Scientist: The target is a LytTR family transcriptional regulator DNA-binding domain-containing protein from Cohnella: MWLSVTRDQEGRSGLLNVSIEDVLYLESDFEKWVRVHTREEHFYIAGTLIYWTNAFQAAGHAFQKVDRNIVVHEPKIKRLDPVFAMAYFDCEIDKHAKKITLAQKYYKELVRKAGQHELTIMIAAAT

The starting antibody Fv, with chains H: and L: each numbered sequentially, is: VH: EVQLVESGGGLVKPGGSLKLSCAASGFTVSNELMSWVRQTPEKRLEWVAMIRPNSSDKYYPDSVKGRFTISRDNAKNTLYLQMSSLRSEDTAMYYCARLLYLRGYDYWGQGTLVTVSA VL: DIQMTQSPASQSASLGESVTITCLASQTILNVLAWYQQKPGKSPQLLIYAASKLYDGVPSRFSGSGSGTKFSFKISSLQAEDFVSYYCQQAQGGTVTFGGGTKLEIK

This is the structural model for those sequences.
Amino acid sequence: MWLSVTRDQEGRSGLLNVSIEDVLYLESDFEKWVRVHTREEHFYIAGTLIYWTNAFQAAGHAFQKVDRNIVVHEPKIKRLDPVFAMAYFDCEIDKHAKKITLAQKYYKELVRKAGQHELTIMIAAAT
Amino acid sequence: EVQLVESGGGLVKPGGSLKLSCAASGFTVSNELMSWVRQTPEKRLEWVAMIRPNSSDKYYPDSVKGRFTISRDNAKNTLYLQMSSLRSEDTAMYYCARLLYLRGYDYWGQGTLVTVSA
Amino acid sequence: DIQMTQSPASQSASLGESVTITCLASQTILNVLAWYQQKPGKSPQLLIYAASKLYDGVPSRFSGSGSGTKFSFKISSLQAEDFVSYYCQQAQGGTVTFGGGTKLEIK
Repeated sequence: MWLSVTRDQEGRSGLLNVSIEDVLYLESDFEKWVRVHTREEHFYIAGTLIYWTNAFQAAGHAFQKVDRNIVVHEPKIKRLDPVFAMAYFDCEIDKHAKKITLAQKYYKELVRKAGQHELTIMIAAAT
Repeated sequence: EVQLVESGGGLVKPGGSLKLSCAASGFTVSNELMSWVRQTPEKRLEWVAMIRPNSSDKYYPDSVKGRFTISRDNAKNTLYLQMSSLRSEDTAMYYCARLLYLRGYDYWGQGTLVTVSA
Repeated sequence: DIQMTQSPASQSASLGESVTITCLASQTILNVLAWYQQKPGKSPQLLIYAASKLYDGVPSRFSGSGSGTKFSFKISSLQAEDFVSYYCQQAQGGTVTFGGGTKLEIK
């Protein structure tokens, strides 16, 4: 399944397609656009985080709101940081690793899912 | 290339206020765990403020809580430390630093000196 | 807060010798521990993270070890530039605390 995105906020760069399987998370800047993050770069789509969360969930993709401005592709999470409630998308973390913040209730939910084997997540406190 | 440049330090009387700035280049401040860390005249290192990426969640040790406020301006890629009710024990070199993977500070600025003296 | 007790506060050594610096945590911590070098007039520089992993570009004569409450930092084959100050740091529990520092002086 493909998502049509642009490289700029205003759509002047034109459309290109990104596989939903490459999407790590969505981010809002509290304007009318949404930033789409893949492992190496980011893109833009119009609309709201709520709209896209509903659309992805209705299409059977496991996207979840985890902070006011962040919707994550939940199976892409590989590590949790219990100290600052952060999530990472790689098992080996370097200075370029993408990361997101989690509100406390969503951090606790992800820990619960990891403990129940619903997700394969490494918690940094266990390494 | 990553650079962090602090400014705004100086001499201030007890009870006074001062605002420090940290201009960042080579990365986006709002995407990183950013801190202010100070070094006292006795050479002790003390963390004094932290701000999480993408949100305004802020953390302080008890020694400065209620007196110091960390903030950032995403458009200017700049981190701030607003200090108020300054005391002589706040005299220190103040560093802006980026926390790598919550394990250590991989980039530090050169520091800006704050002296609180009557 | 987790307090870090660093020892010794100062140490004298000769070129080519090895030295070991210790940090004791006030409670058990995970491997969220870092070691820094600070040259006079400069900001601290990261040497070791995750208790034992070398940061990029750090010479292999620097090493770290330990777990729980006791962590050690070793410099093998001391060079002239190594006679500066060293600090440990933990970042567990939502706070960051540093050791008191160790000044390494040439004999």

Every structure and binding outcome here is computed rather than measured.

Should I expect H:L100M/H:R103K/L:G94A to boost binding?

Colleague: No, expect a decline. Originally H:L100 rests against the target's K95, L:G94 grazes its V83, and H:R103 has no steady partner. The variant cannot be placed reliably, so the cause is unclear.

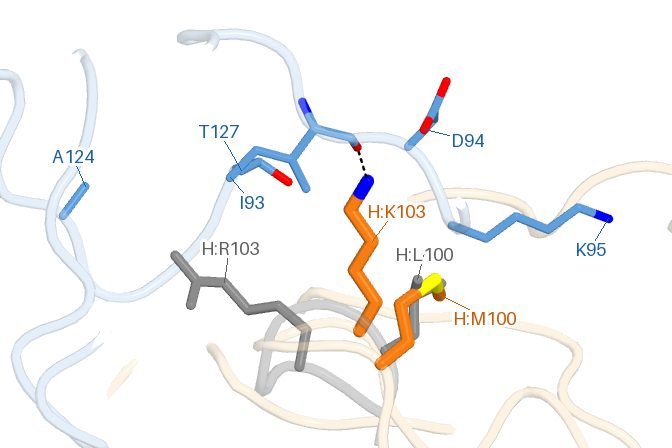
H:R103K and H:L100M near target I93, K95 and A124, with old side chains gray, new ones orange and target residues blue. Dashes in these pictures mark polar contacts in a single prediction; the text goes by what most predictions agree on, which may be fewer bonds.

Scientist: Evaluate H:R103E/L:G94K: better, worse or equivalent?

Colleague: A worse binder, by prediction. One swap reverses a charge in CDR-H3, and the other puts a charge beside the target's hydrophobic V83. Either might hurt, but there is no trustworthy pose to inspect.

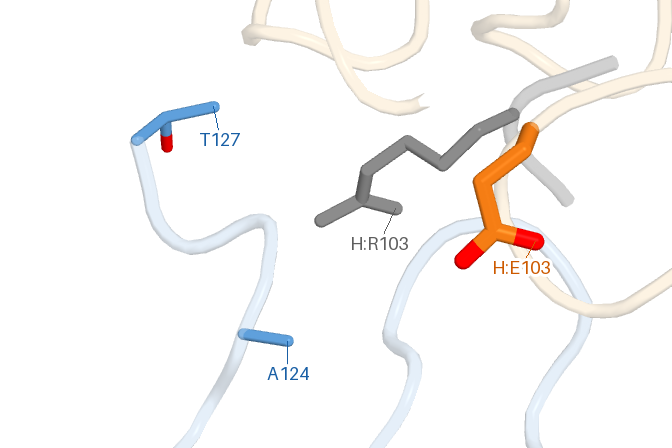
H:R103E near target A124 and T127.

Scientist: Is H:R98A/L:L30F predicted to improve on the starting design?

Colleague: No, it is a step backward. Alanine removes a CDR-H3 arginine that brushes target K95, while phenylalanine enlarges a CDR-L1 residue with no stable contact. The pose becomes uncertain, and those sparse contacts don't explain why.

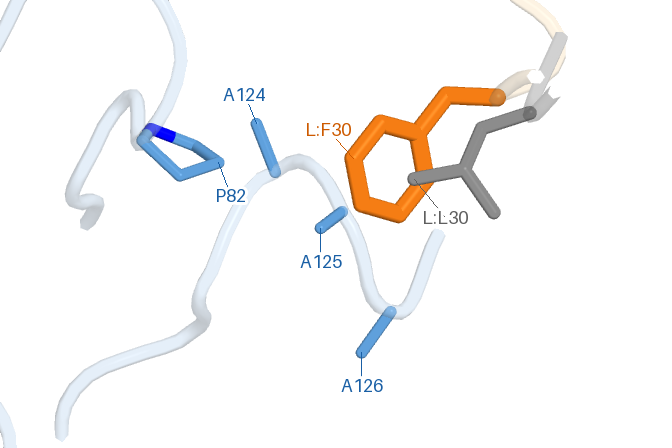
L:L30F laid onto the earlier pose, near target P82, A125 and A126.

Scientist: Would H:L100I/H:G104P hurt the binder's grip?

Colleague: No, the predicted grip improves, making this the best design so far. H:I100 lies against target K95 as leucine did, and position H:104 makes no steady contact either way. Elsewhere, H:R103 gains a salt bridge to target D81, and H:N54 gains hydrogen bonds to target N69 and T101. Branched isoleucine and rigid proline may help hold CDR-H3 in a useful shape.

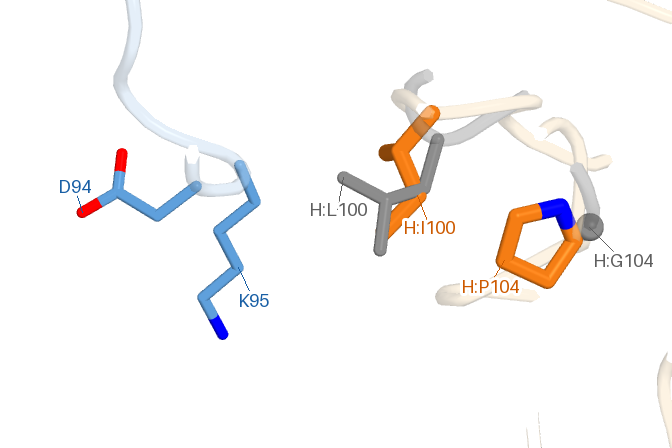
H:L100I and H:G104P near target D94 and K95.

Scientist: With those swaps kept, does binding survive H:Y59R/H:I100P intact?

Colleague: No, predicted binding weakens sharply, with no dependable pose. H:Y59 in CDR-H2 had packed against target F84, and H:I100 against K95. Arginine probably replaces that aromatic contact poorly, and another proline could distort CDR-H3.

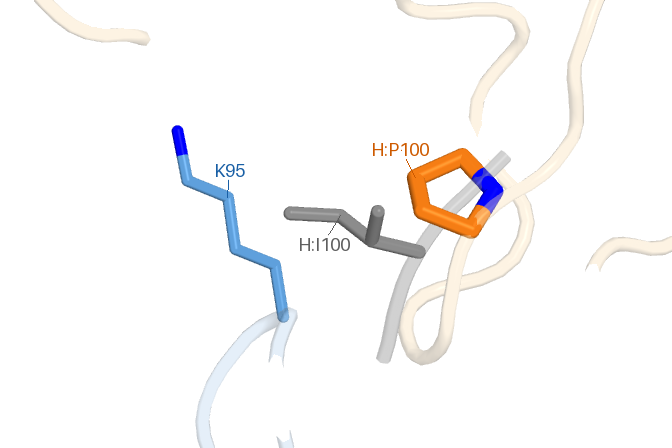
H:I100P near target K95.

Scientist: Should I expect a boost from H:N54E/L:A91M?

Colleague: No, expect a steep decline. H:N54 in CDR-H2 had hydrogen-bonded to target N69 and T101. Glutamate is longer, cannot donate such bonds and brings negative charge near target D67. That is a plausible cause, though the pose is unresolved and the noncontacting L:A91 also grows.

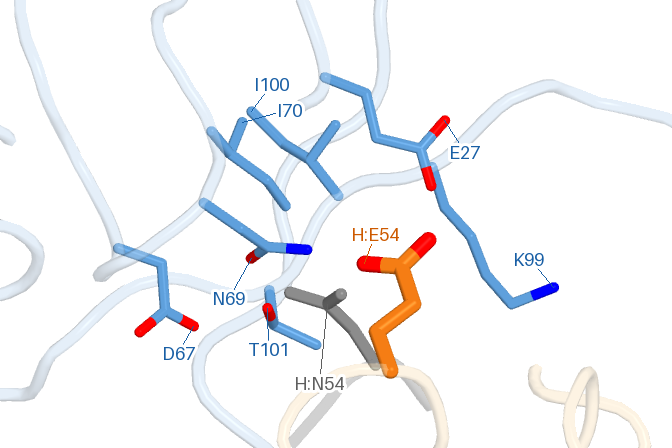
H:N54E near target D67, N69 and T101.

Scientist: How does H:L33S/H:Y101N rate?

Colleague: As a worse binder in the model, without a reliable pose. H:L33 in CDR-H1 had covered target F84 and M86, and H:Y101 in CDR-H3 had leaned on I93. Small polar side chains probably leave these hydrophobic surfaces poorly covered.

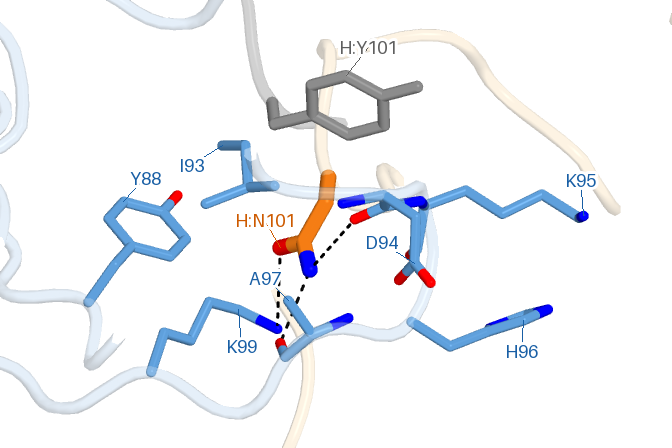
H:Y101N near target Y88, I93 and K95.

Scientist: Is H:P53H/L:Q92M predicted to beat the best design so far?

Colleague: No, it falls far behind and has no clear placement. H:P53 had nestled against target M86 and T101, whereas L:Q92 had no steady partner. Histidine may fit that spot poorly or loosen CDR-H2, but its effect isn't isolated.

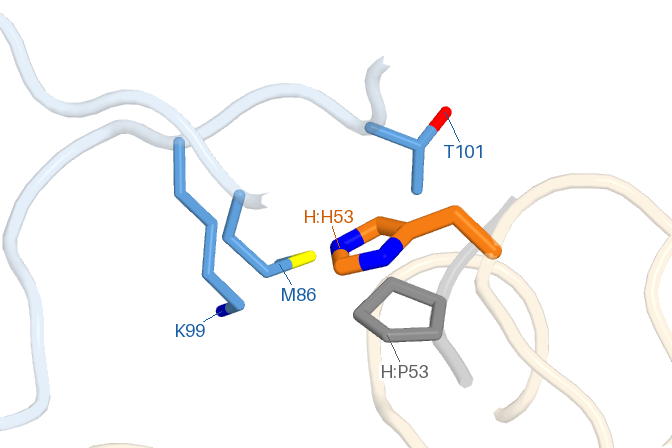
H:P53H near target M86, K99 and T101.

Scientist: Would H:L33F/L:L30M weaken the hold on the target?

Colleague: Yes, the predicted hold weakens greatly. The leucines had sat against target F84 and M86, and lightly against A125, respectively. Both replacements are hydrophobic, so shape may matter, but no credible pose shows how.

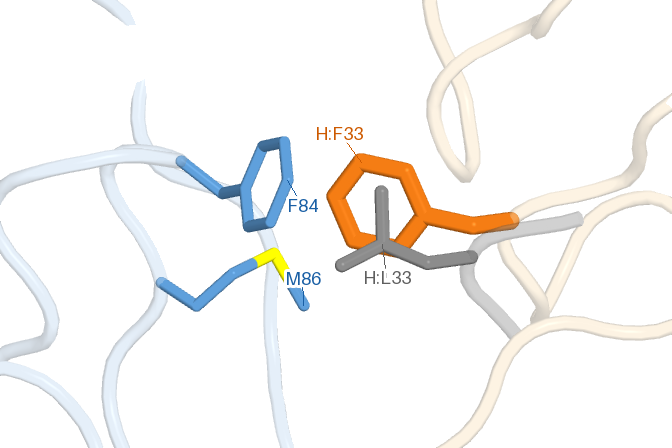
H:L33F near target F84 and M86.

Scientist: Does binding come through H:S30Y/L:G94T intact?

Colleague: Yes, and it is predicted to improve, so both swaps stay. L:G94 in CDR-L3 only skimmed target V83, while threonine packs against F84, plausibly through its methyl group. H:Y30 just reaches target N69, where serine had no steady contact. Hydrogen bonds also appear from H:R103 to the target's A125 backbone and from L:Y55 to K95.

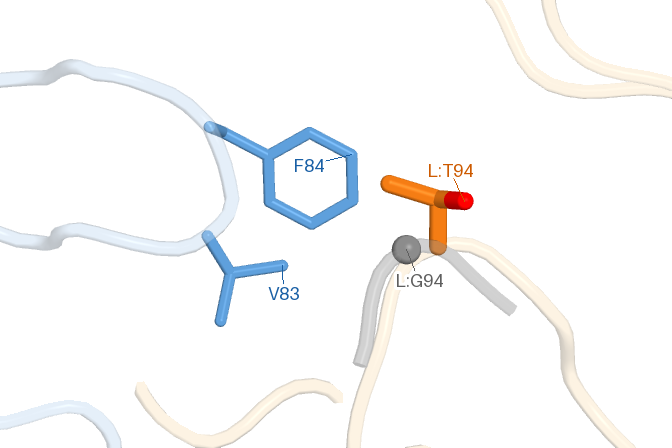
L:G94T near target V83 and F84.

Scientist: Should I expect H:L33F/H:R103Y to strengthen binding?

Colleague: No, expect weaker binding. H:Y103 still packs on target V83 and F84, but trades arginine's salt bridge with D81 for a hydrogen bond and drops the A125 backbone bond. H:F33 touches M86 as well as F84, yet H:P53 loses M86 and H:R52 loses its bond to the L102 backbone. The lost charge pair or a displaced CDR-H2 could be responsible.

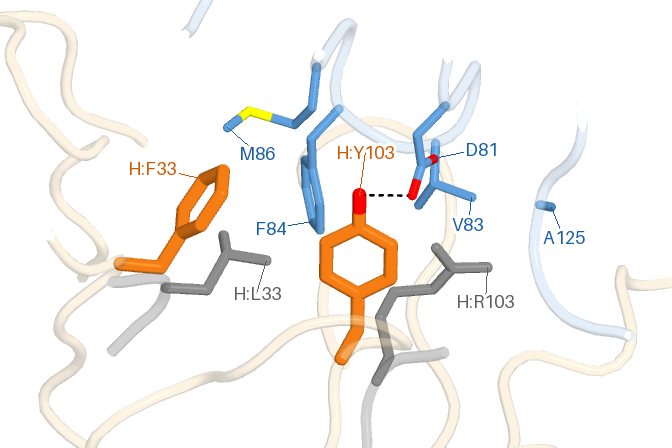
H:R103Y and H:L33F near target D81, V83, F84 and M86.

Scientist: Evaluate L:A91G/L:V96L.

Colleague: A better binder, by prediction, and the new best design so far. Neither CDR-L3 position holds a steady target contact before or after, and the recently gained bonds to A125 and K95 disappear. The contacts don't explain the gain.

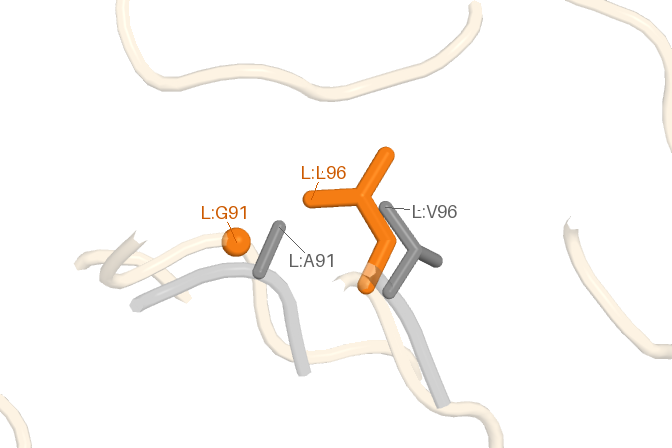
L:A91G and L:V96L, with no target residue close enough to draw.

Scientist: Is H:V29F/H:S56N a predicted improvement on that?

Colleague: No, a large step backward. Position H:29 stays out of contact, and H:N56 in CDR-H2 brushes target D67, which serine did not. L:T94 comes off F84 and L:Y55 off K95, though the heavy chain gains contacts. The binder may have shifted unfavorably.

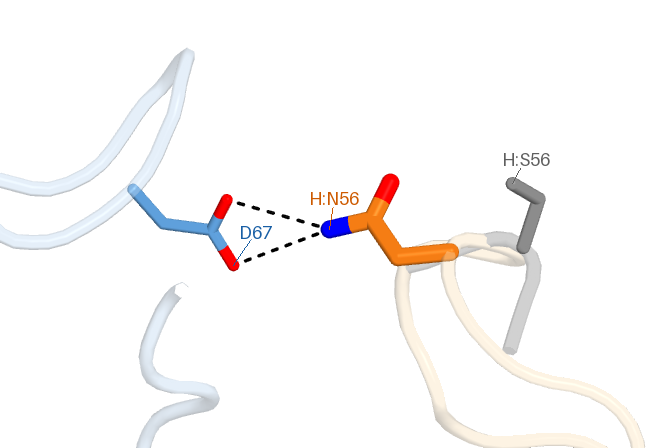
H:S56N near target D67, with the old binder laid onto the new pose.

Scientist: Would H:V29F/H:N31T/L:G93T hurt the grip?

Colleague: No, the modelled grip improves, and all three carry forward. H:F29 has no steady contact, H:T31 gives up asparagine's backbone bond to target K99, and L:T93 grazes V83 as glycine did. However, neighboring H:Y30 now packs on target E27 and hydrogen-bonds to E27 and R35, so CDR-H1 may be better positioned despite losses elsewhere. H:V29F appears tolerable, which casts suspicion on H:S56N in the previous design.

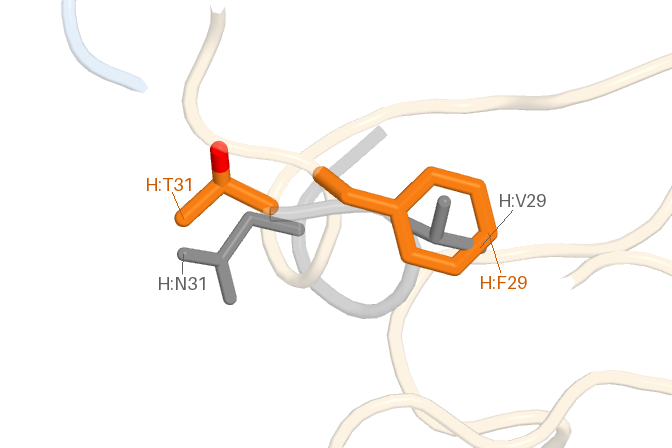
H:N31T and H:V29F, with no target residue close enough to draw.

Scientist: Does binding survive H:Y30F/L:D56H?

Colleague: It weakens severely in the prediction. H:F30 packs against target E27 and R35 but lacks the hydroxyl that bonded to them. In CDR-L2, L:D56 had a salt bridge with target K95, which histidine only brushes. Both polar losses could contribute.

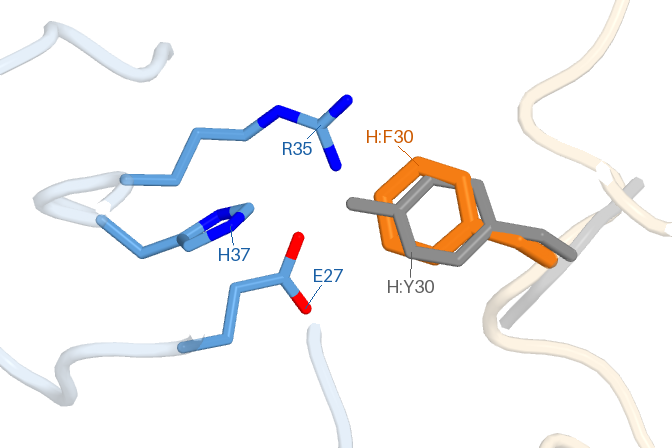
H:Y30F near target E27, R35 and H37.

Scientist: Should I expect H:R52L/H:R98L to boost binding?

Colleague: No, expect a large drop. H:R52 in CDR-H2 had hydrogen-bonded to the target backbone at F84, A85 and L102. Leucine packs against F84 and T101, but its side chain cannot donate those bonds. H:L98 likewise loses arginine's bond to the K95 backbone. Hydrophobic packing seems a poor substitute for these anchors.

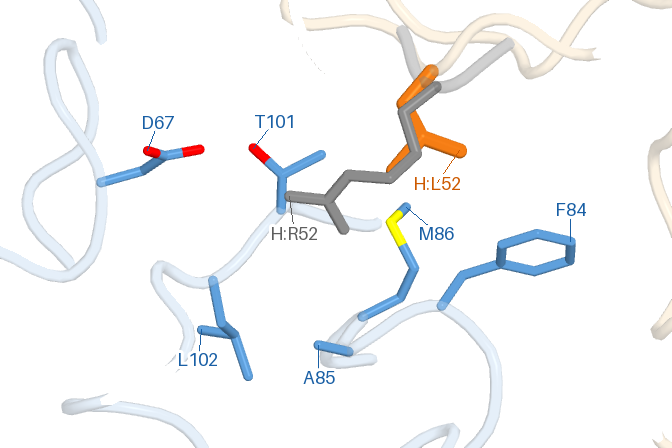
H:R52L near target F84, A85, T101 and L102.

Scientist: Which design is best overall?

Colleague: The one combining H:V29F/H:S30Y/H:N31T/H:L100I/H:G104P with L:A91G/L:G93T/L:G94T/L:V96L. It is predicted to bind far better than the start, with a confidently modelled interface: VH: EVQLVESGGGLVKPGGSLKLSCAASGFTFYTELMSWVRQTPEKRLEWVAMIRPNSSDKYYPDSVKGRFTISRDNAKNTLYLQMSSLRSEDTAMYYCARLIYLRPYDYWGQGTLVTVSA VL: DIQMTQSPASQSASLGESVTITCLASQTILNVLAWYQQKPGKSPQLLIYAASKLYDGVPSRFSGSGSGTKFSFKISSLQAEDFVSYYCQQGQTTTLTFGGGTKLEIK

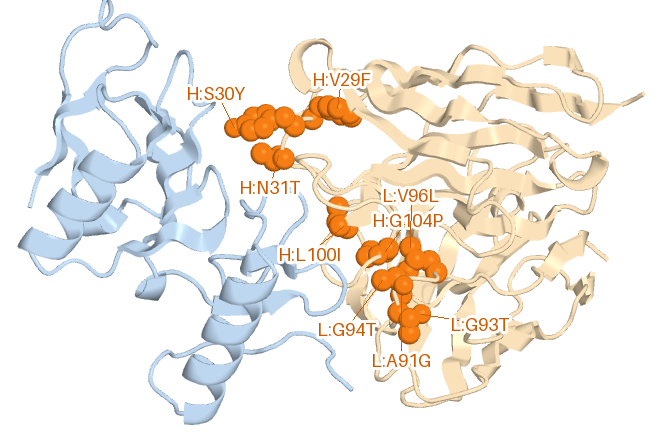
The final complex, with the target pale blue, the binder pale orange and side chains that differ from the start as orange spheres.

Scientist: What does this target want from a binder?

Colleague: The predictions favor hydrophobic and aromatic cover for the target's F84, supplied by H:L33, H:M50, H:Y59, H:L99 and L:T94. Around it, compact H:P53 meets M86 and T101, broad H:Y101 spans R79, Y88, I93 and A124, and L:L30 covers A125 and A126.

They also favor specific polar partners: arginines at H:52 and H:98 for the target's backbone, tyrosine at H:30 for E27 and R35, and neutral asparagine at H:54 for D67 and T101. Opposite charges pair H:R103 with D81, H:E32 with K99 and L:D56 with K95.

They argue against stripping those polar groups, shrinking or enlarging H:L33, or putting proline at H:100. Loop positions with no contact of their own are worth exploring, but every design changed several residues together, so each individual preference remains an inference.